Engineer: The target is a restriction endonuclease type IV Mrr domain-containing protein from Campylobacterales, possibly just one domain of it: MGVLFKLLRYVFFSKKRTMYAYRENKDSNNARHNKQKGDKYELQIVRHYKQQGYKVYPKGLKEGRRDKGIDIIAYKGKEALLIQCKNWERSQVKQEHLRIFLGDCTAYLEQNQKIFAKRSVRRVFVTSCENVDYGVKKFLEENDMEYKIIPYFA

The starting design is a 70-residue minibinder: QDLSFLDPELAAAVQEIFDWFDRNVGRDATDAEVKAAIQKAVDFLYSRGISDDDAEIGYHISMAYLEAQR

Folding the sequences together gives this model.
Amino acid sequence: MGVLFKLLRYVFFSKKRTMYAYRENKDSNNARHNKQKGDKYELQIVRHYKQQGYKVYPKGLKEGRRDKGIDIIAYKGKEALLIQCKNWERSQVKQEHLRIFLGDCTAYLEQNQKIFAKRSVRRVFVTSCENVDYGVKKFLEENDMEYKIIPYFA
Amino acid sequence: QDLSFLDPELAAAVQEIFDWFDRNVGRDATDAEVKAAIQKAVDFLYSRGISDDDAEIGYHISMAYLEAQR
Repeated sequence: MGVLFKLLRYVFFSKKRTMYAYRENKDSNNARHNKQKGDKYELQIVRHYKQQGYKVYPKGLKEGRRDKGIDIIAYKGKEALLIQCKNWERSQVKQEHLRIFLGDCTAYLEQNQKIFAKRSVRRVFVTSCENVDYGVKKFLEENDMEYKIIPYFA
Repeated sequence: QDLSFLDPELAAAVQEIFDWFDRNVGRDATDAEVKAAIQKAVDFLYSRGISDDDAEIGYHISMAYLEAQR
């Protein structure tokens, strides 16, 4: 995949995001606070998988999470984990979030086939919200992915 | 660049890769040049006896390093 294709894809996602995004006056402090919480949660999940013997790349922290669906890549033996983390204390994850995550995993795997060719890939969505939406339960029955609840320890 | 999340042997090798990139890969590098540089970095990691899992980590952080400069 050439630089031109990466640049065109990046510009397309940025334009689409700008077209649907809006700015809220109250949100600059909330955005910084939410970013800090998300960064701490990703680090918590990185430690969680390191303790289980995985070699972990904190993709979100190193590359930024904006417009990117995979936060963590973890390797152990023949396994590779593609992980997204959401620290949503009061907001349930919805089916649409999982659908987007699976799409991002599919695109990433297509673009990086050589890296993952010899690995068994697992797709893991992690959230701090204790309550599971019914649509999410139904979606999980129909799709090859894992959904984990890991409380946020601030 | 913060490499504290890496095992020390990998971090040392990655720092050498970054130094080589700084000397040899310009901000205007083409996709082909970046791909070649990344392959060289991966070959270097294997020449150091780095495990497959650590080499995958080294690949990811090398890509992130070069993309951040473009």

Where does it sit?

Analyst: Against target strands carrying K55, V56, Y57, P58 and Y75, flanked by helix residues such as K62 and I115 and by R119 in a loop. The binder mainly uses its third helix and its N-terminal loop. All structures and effects on binding here are computed, and none is measured.

Engineer: If we swap in I61Y, does the binder hold onto the target any differently?

Analyst: Yes, it is predicted to hold on better. In helix 3, isoleucine only grazes target Y57 and K62, whereas tyrosine rests against both, probably because its ring reaches farther. Binder Q1 gains a hydrogen bond to target K62, and binder F5 trades target K62 for L43. This candidate becomes the parent sequence, the basis for further edits.

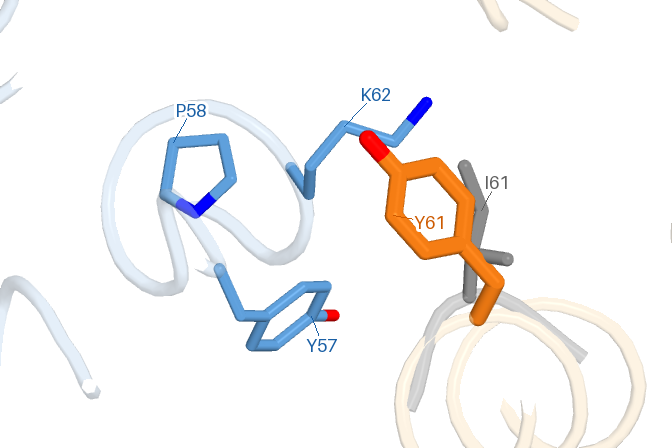
I61Y beside target Y57, P58 and K62, with the old side chain gray, the new one orange and target residues blue. Each close-up shows one of several predicted models, with close polar atoms joined by dashes; some don't hold up in repeat predictions, and the text doesn't count them.

Engineer: Which better describes H60L: a stronger binder than the parent sequence, or a weaker one?

Analyst: A far weaker one, by prediction. In helix 3, histidine lies against target Y57 and Y75 and hydrogen-bonds to Y75. Leucine has neither a ring nor a polar group, which may be why this candidate cannot be placed reliably.

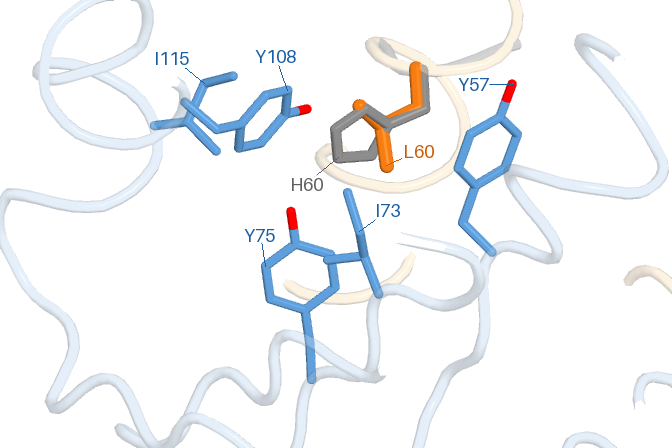
H60L laid onto the parent's pose, near target Y57, Y75 and I115.

Engineer: What's the verdict on D53V?

Analyst: Unfavourable, with weaker predicted binding. Valine keeps this helix 3 position touching target K55 and Y75 but cannot form aspartate's salt bridge to target R119, and the binder shifts. The charge appears to matter.

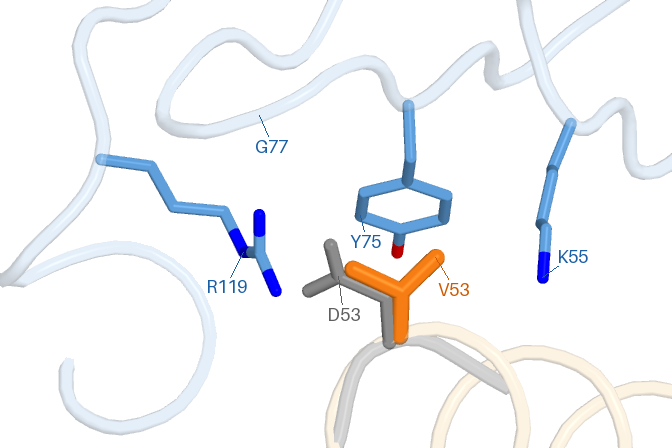
D53V near target K55, Y75 and R119, with the old binder laid onto the new pose.

Engineer: If we swap in E56P, H60Y, E67M and R70F together, does the hold change?

Analyst: Yes, the predicted hold is far weaker, with no dependable placement. In the parent, E56 and H60 both touch target Y75, while E67 and R70 have no lasting contact. Proline could distort helix 3 and tyrosine could crowd the histidine's site, but no single edit can be blamed.

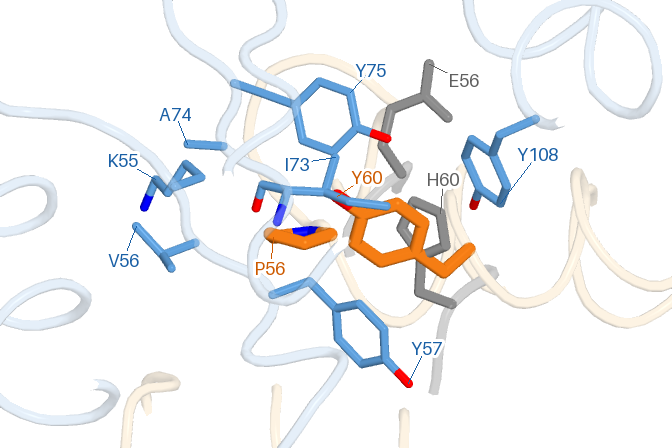
H60Y and E56P laid onto the parent's pose, near target K55, Y57 and Y75.

Engineer: Is Q1M a stronger binder than the parent sequence, or a weaker one?

Analyst: Neither; it is expected to bind equivalently. The binder's first residue exchanges a hydrogen bond to target K62 for a nonpolar contact with it, perhaps an even trade, and the pose moves. The edit is not kept.

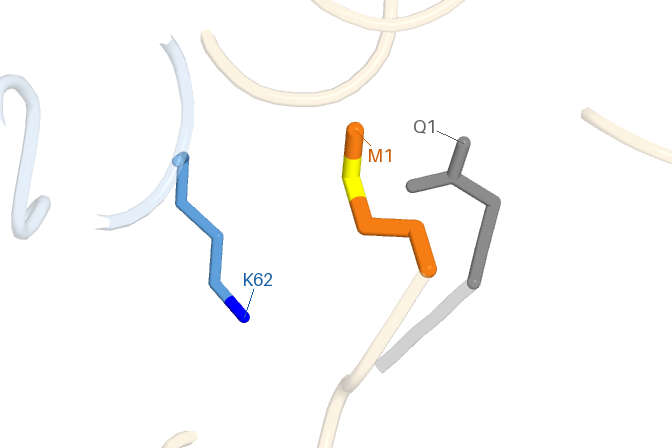
Q1M beside target K62.

Engineer: What's the verdict on D54E?

Analyst: Neutral. Predicted binding is about the same. This helix 3 residue still leans on target K55 but loses its salt bridge there, suggesting that the bridge contributes little. The parent keeps D54.

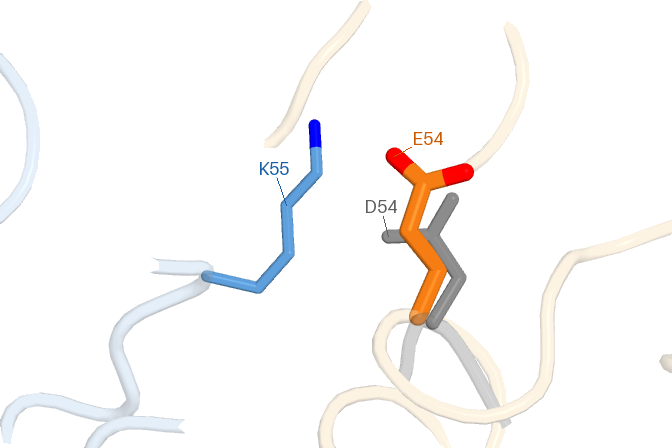
D54E beside target K55.

Engineer: With E56F, does the binder hold on any differently?

Analyst: Yes, it is predicted to lose some hold. Glutamate in helix 3 touches target Y75 and forms a salt bridge with R119. Phenylalanine touches both, plus target L4, but the bridge goes and the binder moves. The ring may be too bulky here.

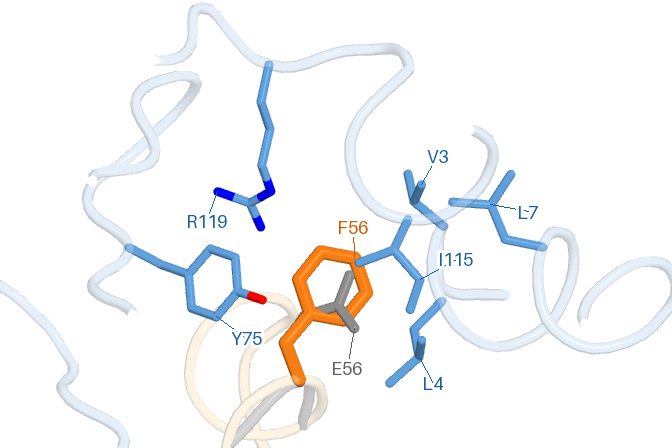
E56F near target L4, Y75, I115 and R119, with the old binder laid onto the new pose.

Engineer: Which describes F5H, stronger or weaker?

Analyst: Weaker, as modelled. Phenylalanine in the N-terminal loop nestles against target L43, V46 and P58. Histidine retains only the backbone hydrogen bond to target K50, and is probably too polar for that greasy patch.

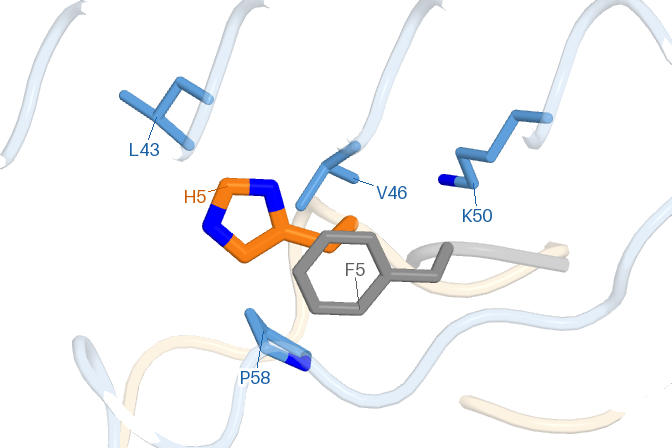
F5H among target L43, V46, K50 and P58.

Engineer: What's the verdict on E56A?

Analyst: Favourable: predicted binding improves greatly. Alanine gives up the salt bridge to target R119 but fits against target Y75 and I115. Binder D52 gains a backbone hydrogen bond to target R119, binder D53 reaches target K76, and binder Y59 hydrogen-bonds to target N112. A small side chain seems to let the helix settle closer. This becomes the parent sequence.

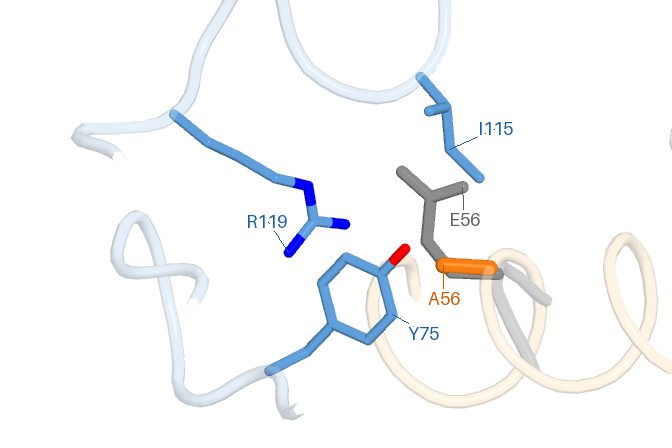
E56A beside target Y75, I115 and R119.

Engineer: If we swap in E9K, is the hold any different?

Analyst: Not really; the prediction is much as before. Neither side chain at this helix 1 position engages the target consistently, which likely explains why reversing the charge is tolerated. The parent keeps E9.

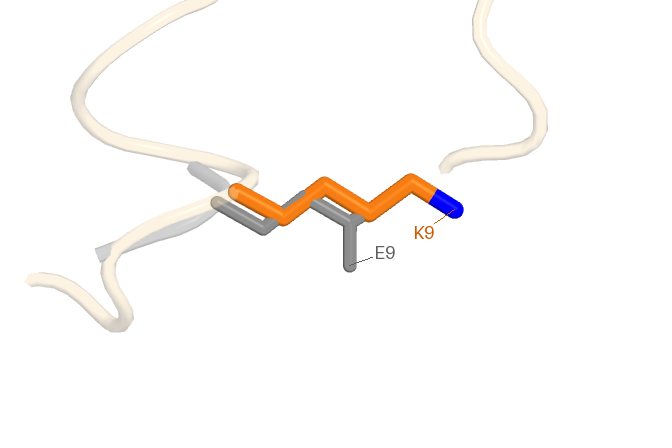
E9K, with no target residue close enough to draw.

Engineer: Is A56L stronger or weaker than the parent sequence?

Analyst: Weaker, by prediction. Leucine touches target Y75 and I115 as alanine does, but the pose shifts, and binder D52 and D53 lose their new contacts with target R119 and K76, respectively. As with phenylalanine, the likely problem is size.

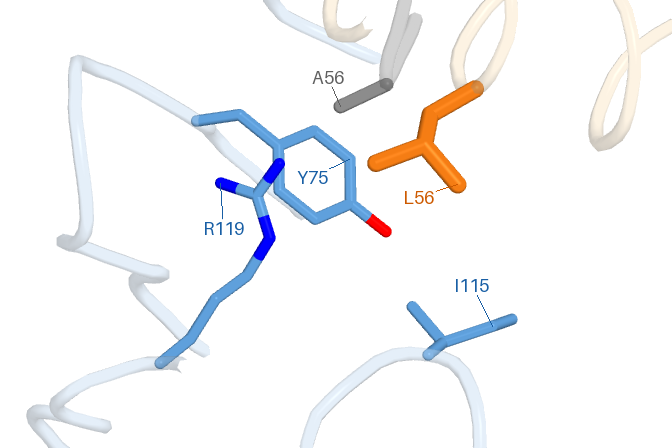
A56L beside target Y75, I115 and R119.

Engineer: What's the verdict on I57L?

Analyst: Neutral. Computed binding is essentially unchanged. Both isomers reach from helix 3 to target K55, V56, Y57 and Y75, so the branching seems unimportant. The edit is not carried forward.

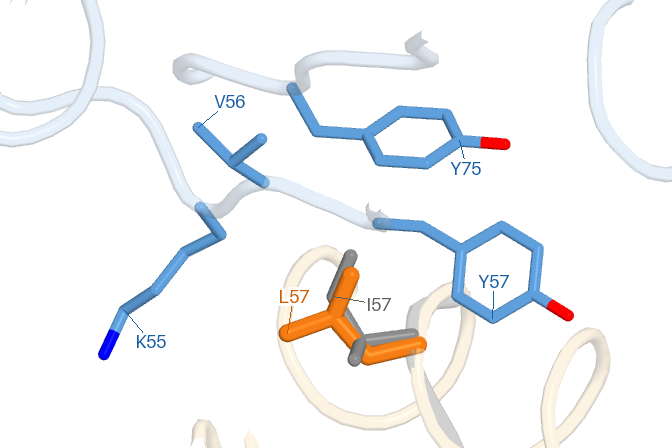
I57L against target K55, V56, Y57 and Y75.

Engineer: Does swapping in D7E change the hold?

Analyst: Not really; it is modelled as about the same. Aspartate in the binder's loop forms a salt bridge with target K55, while glutamate finds no steady partner. This bridge also looks dispensable. The parent sequence stays as it is.

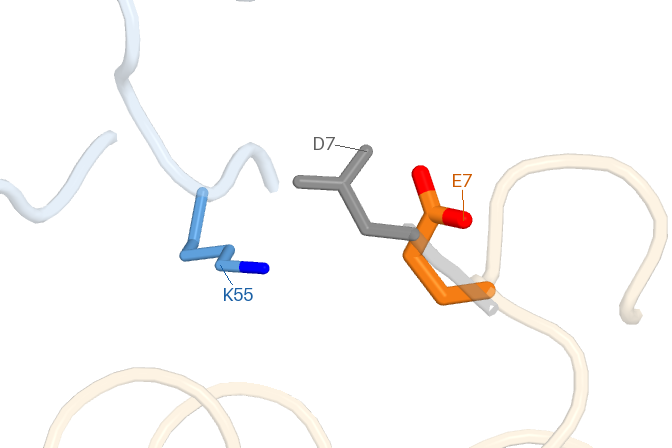
D7E near target K55.

Engineer: Which better describes D53W, a stronger binder or a weaker one?

Analyst: A much weaker one, in the prediction. Tryptophan still touches target K55 and K76 and hydrogen-bonds to the backbone of G77, but it loses target Y75 and the salt bridge to R119. A large neutral ring seems a poor substitute for a compact acid.

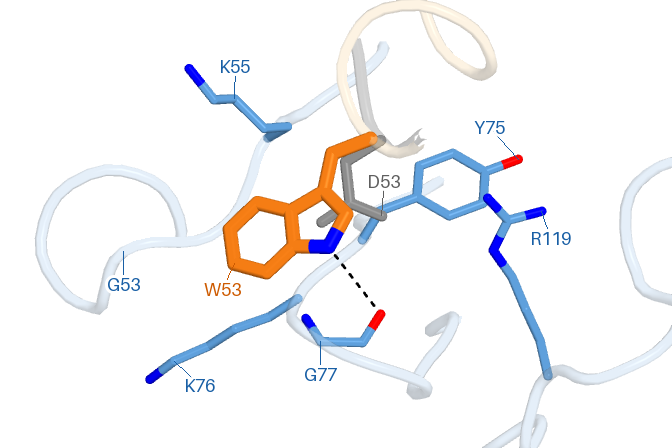
D53W among target K55, Y75, K76, G77 and R119.

Engineer: What's the verdict on F5L?

Analyst: Favourable: predicted binding improves. Leucine keeps target L43, P58 and the backbone bond to K50, though not V46, and binder Y61 now reaches target P58. Binder D52, Y59 and H60 lose hydrogen bonds to target R119, N112 and Y108, respectively, so the contacts don't clearly explain the gain. This becomes the parent sequence.

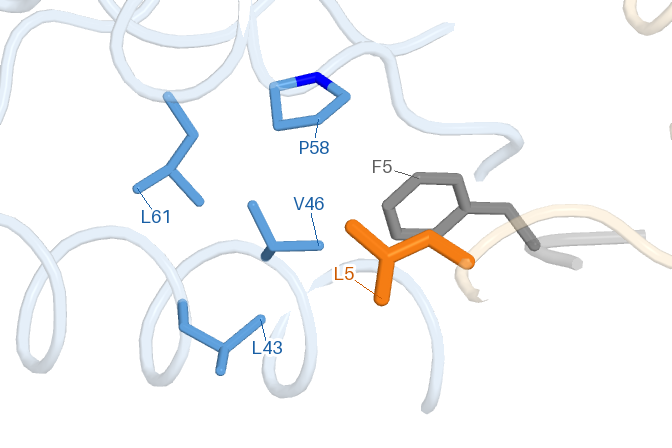
F5L among target L43, V46, P58 and L61.

Engineer: If we swap in H60I, does the binder hold on differently?

Analyst: Yes, it is predicted to lose much of its hold. Histidine's ring contacts and hydrogen bond to target Y75 give way to an uncertain docking position. As with leucine, hydrophobicity alone appears insufficient here.

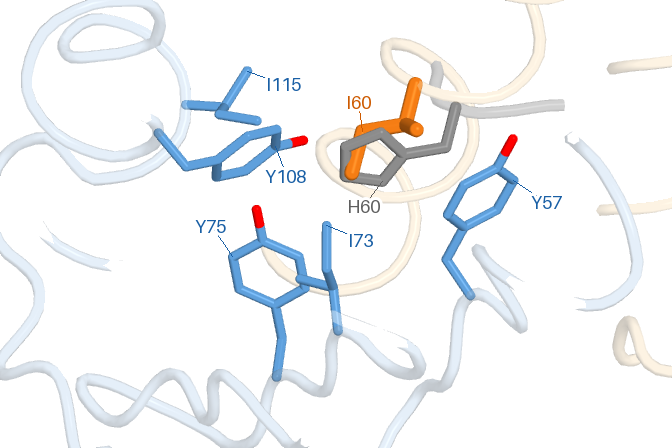
H60I near target Y57, Y75, Y108 and I115.

Engineer: Is a candidate combining Q1M, D7E, I57V and M63V stronger or weaker?

Analyst: Stronger, as computed. Methionine lies against target K62, which glutamine only brushes in this parent. Binder E7 drops the bridge to target K55, and binder V57 keeps target K55, V56 and Y75 but leaves Y57. Position 63 in helix 3 has no steady contact either way. Q1M and D7E are each neutral in earlier parents and the others are untested alone, so the cause is unresolved. All four enter the parent sequence.

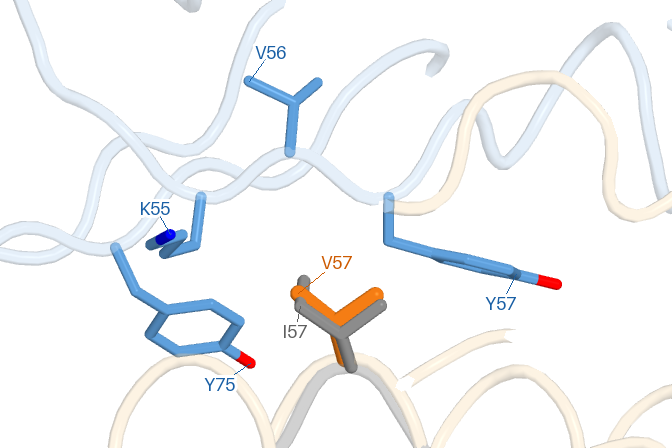
I57V beside target K55, V56, Y57 and Y75.

Engineer: What's the verdict on M1R, L5F, D53H and V57K together?

Analyst: Unfavourable, with far weaker predicted binding and no trustworthy pose. All four replaced residues touch the target in the parent. Removing the acid beside target R119 and adding positive charges near target K55 and K62 could both hurt, and L5F reverses a favourable edit, but the effects cannot be separated.

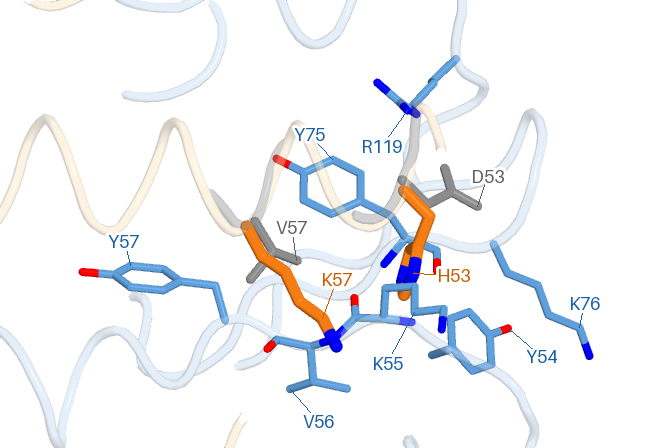
D53H and V57K laid onto the parent's pose, near target K55, Y57, Y75 and R119.

Engineer: With D53Y, does the hold change?

Analyst: Yes, the predicted hold falls sharply. Tyrosine touches target K55, Y75 and G77 but loses the K76 contact, the G77 hydrogen bond and the R119 salt bridge. The binder shifts, bringing its K35 to target R9 and its Y46 to target F5, which apparently does not compensate.

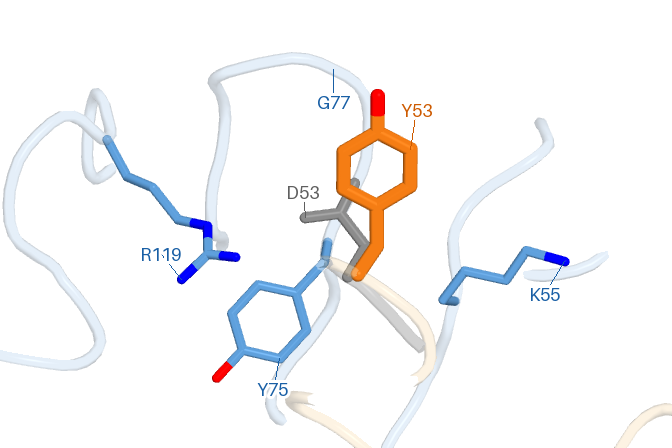
D53Y near target K55, Y75, G77 and R119, with the old binder laid onto the new pose.

Engineer: Which candidate ranks best overall?

Analyst: The one carrying Q1M, F5L, D7E, E56A, I57V, I61Y and M63V, predicted to bind far better than the start, with a confidently modelled interface: MDLSLLEPELAAAVQEIFDWFDRNVGRDATDAEVKAAIQKAVDFLYSRGISDDDAAVGYHYSVAYLEAQR

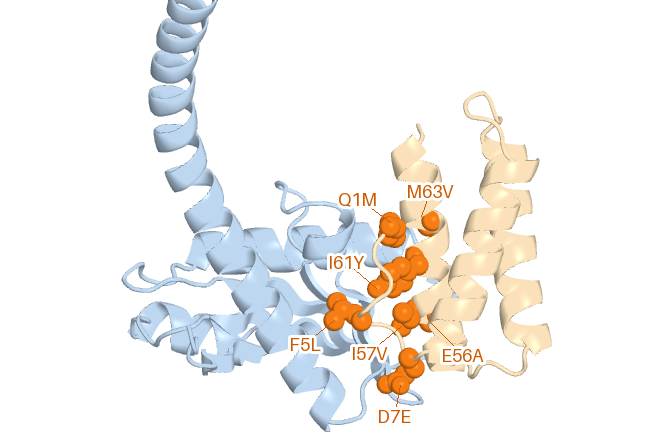
The whole final complex, with the target pale blue, the binder pale orange and side chains that differ from the start as orange spheres.

Engineer: What does this target want from a binder?

Analyst: The predictions favour a helix lying close against target K55, Y57 and Y75, with two polar anchors. Binder D53 pairs with target R119 and the backbone of G77, and binder H60 hydrogen-bonds to target Y75. Around them, the binder does best with a small residue such as alanine at 56, an aliphatic one at 57 and tyrosine at 61. In its loop, leucine at 5 suits target L43 and P58.

The predictions argue against hydrophobic replacements for binder D53 or H60, bulk at 56 and polar histidine at 5. Salt bridges need judging individually: those from binder positions 7 and 54 can each go at little predicted cost, and the one from 56 is worth trading for alanine, while every tested replacement of D53 ranks lower.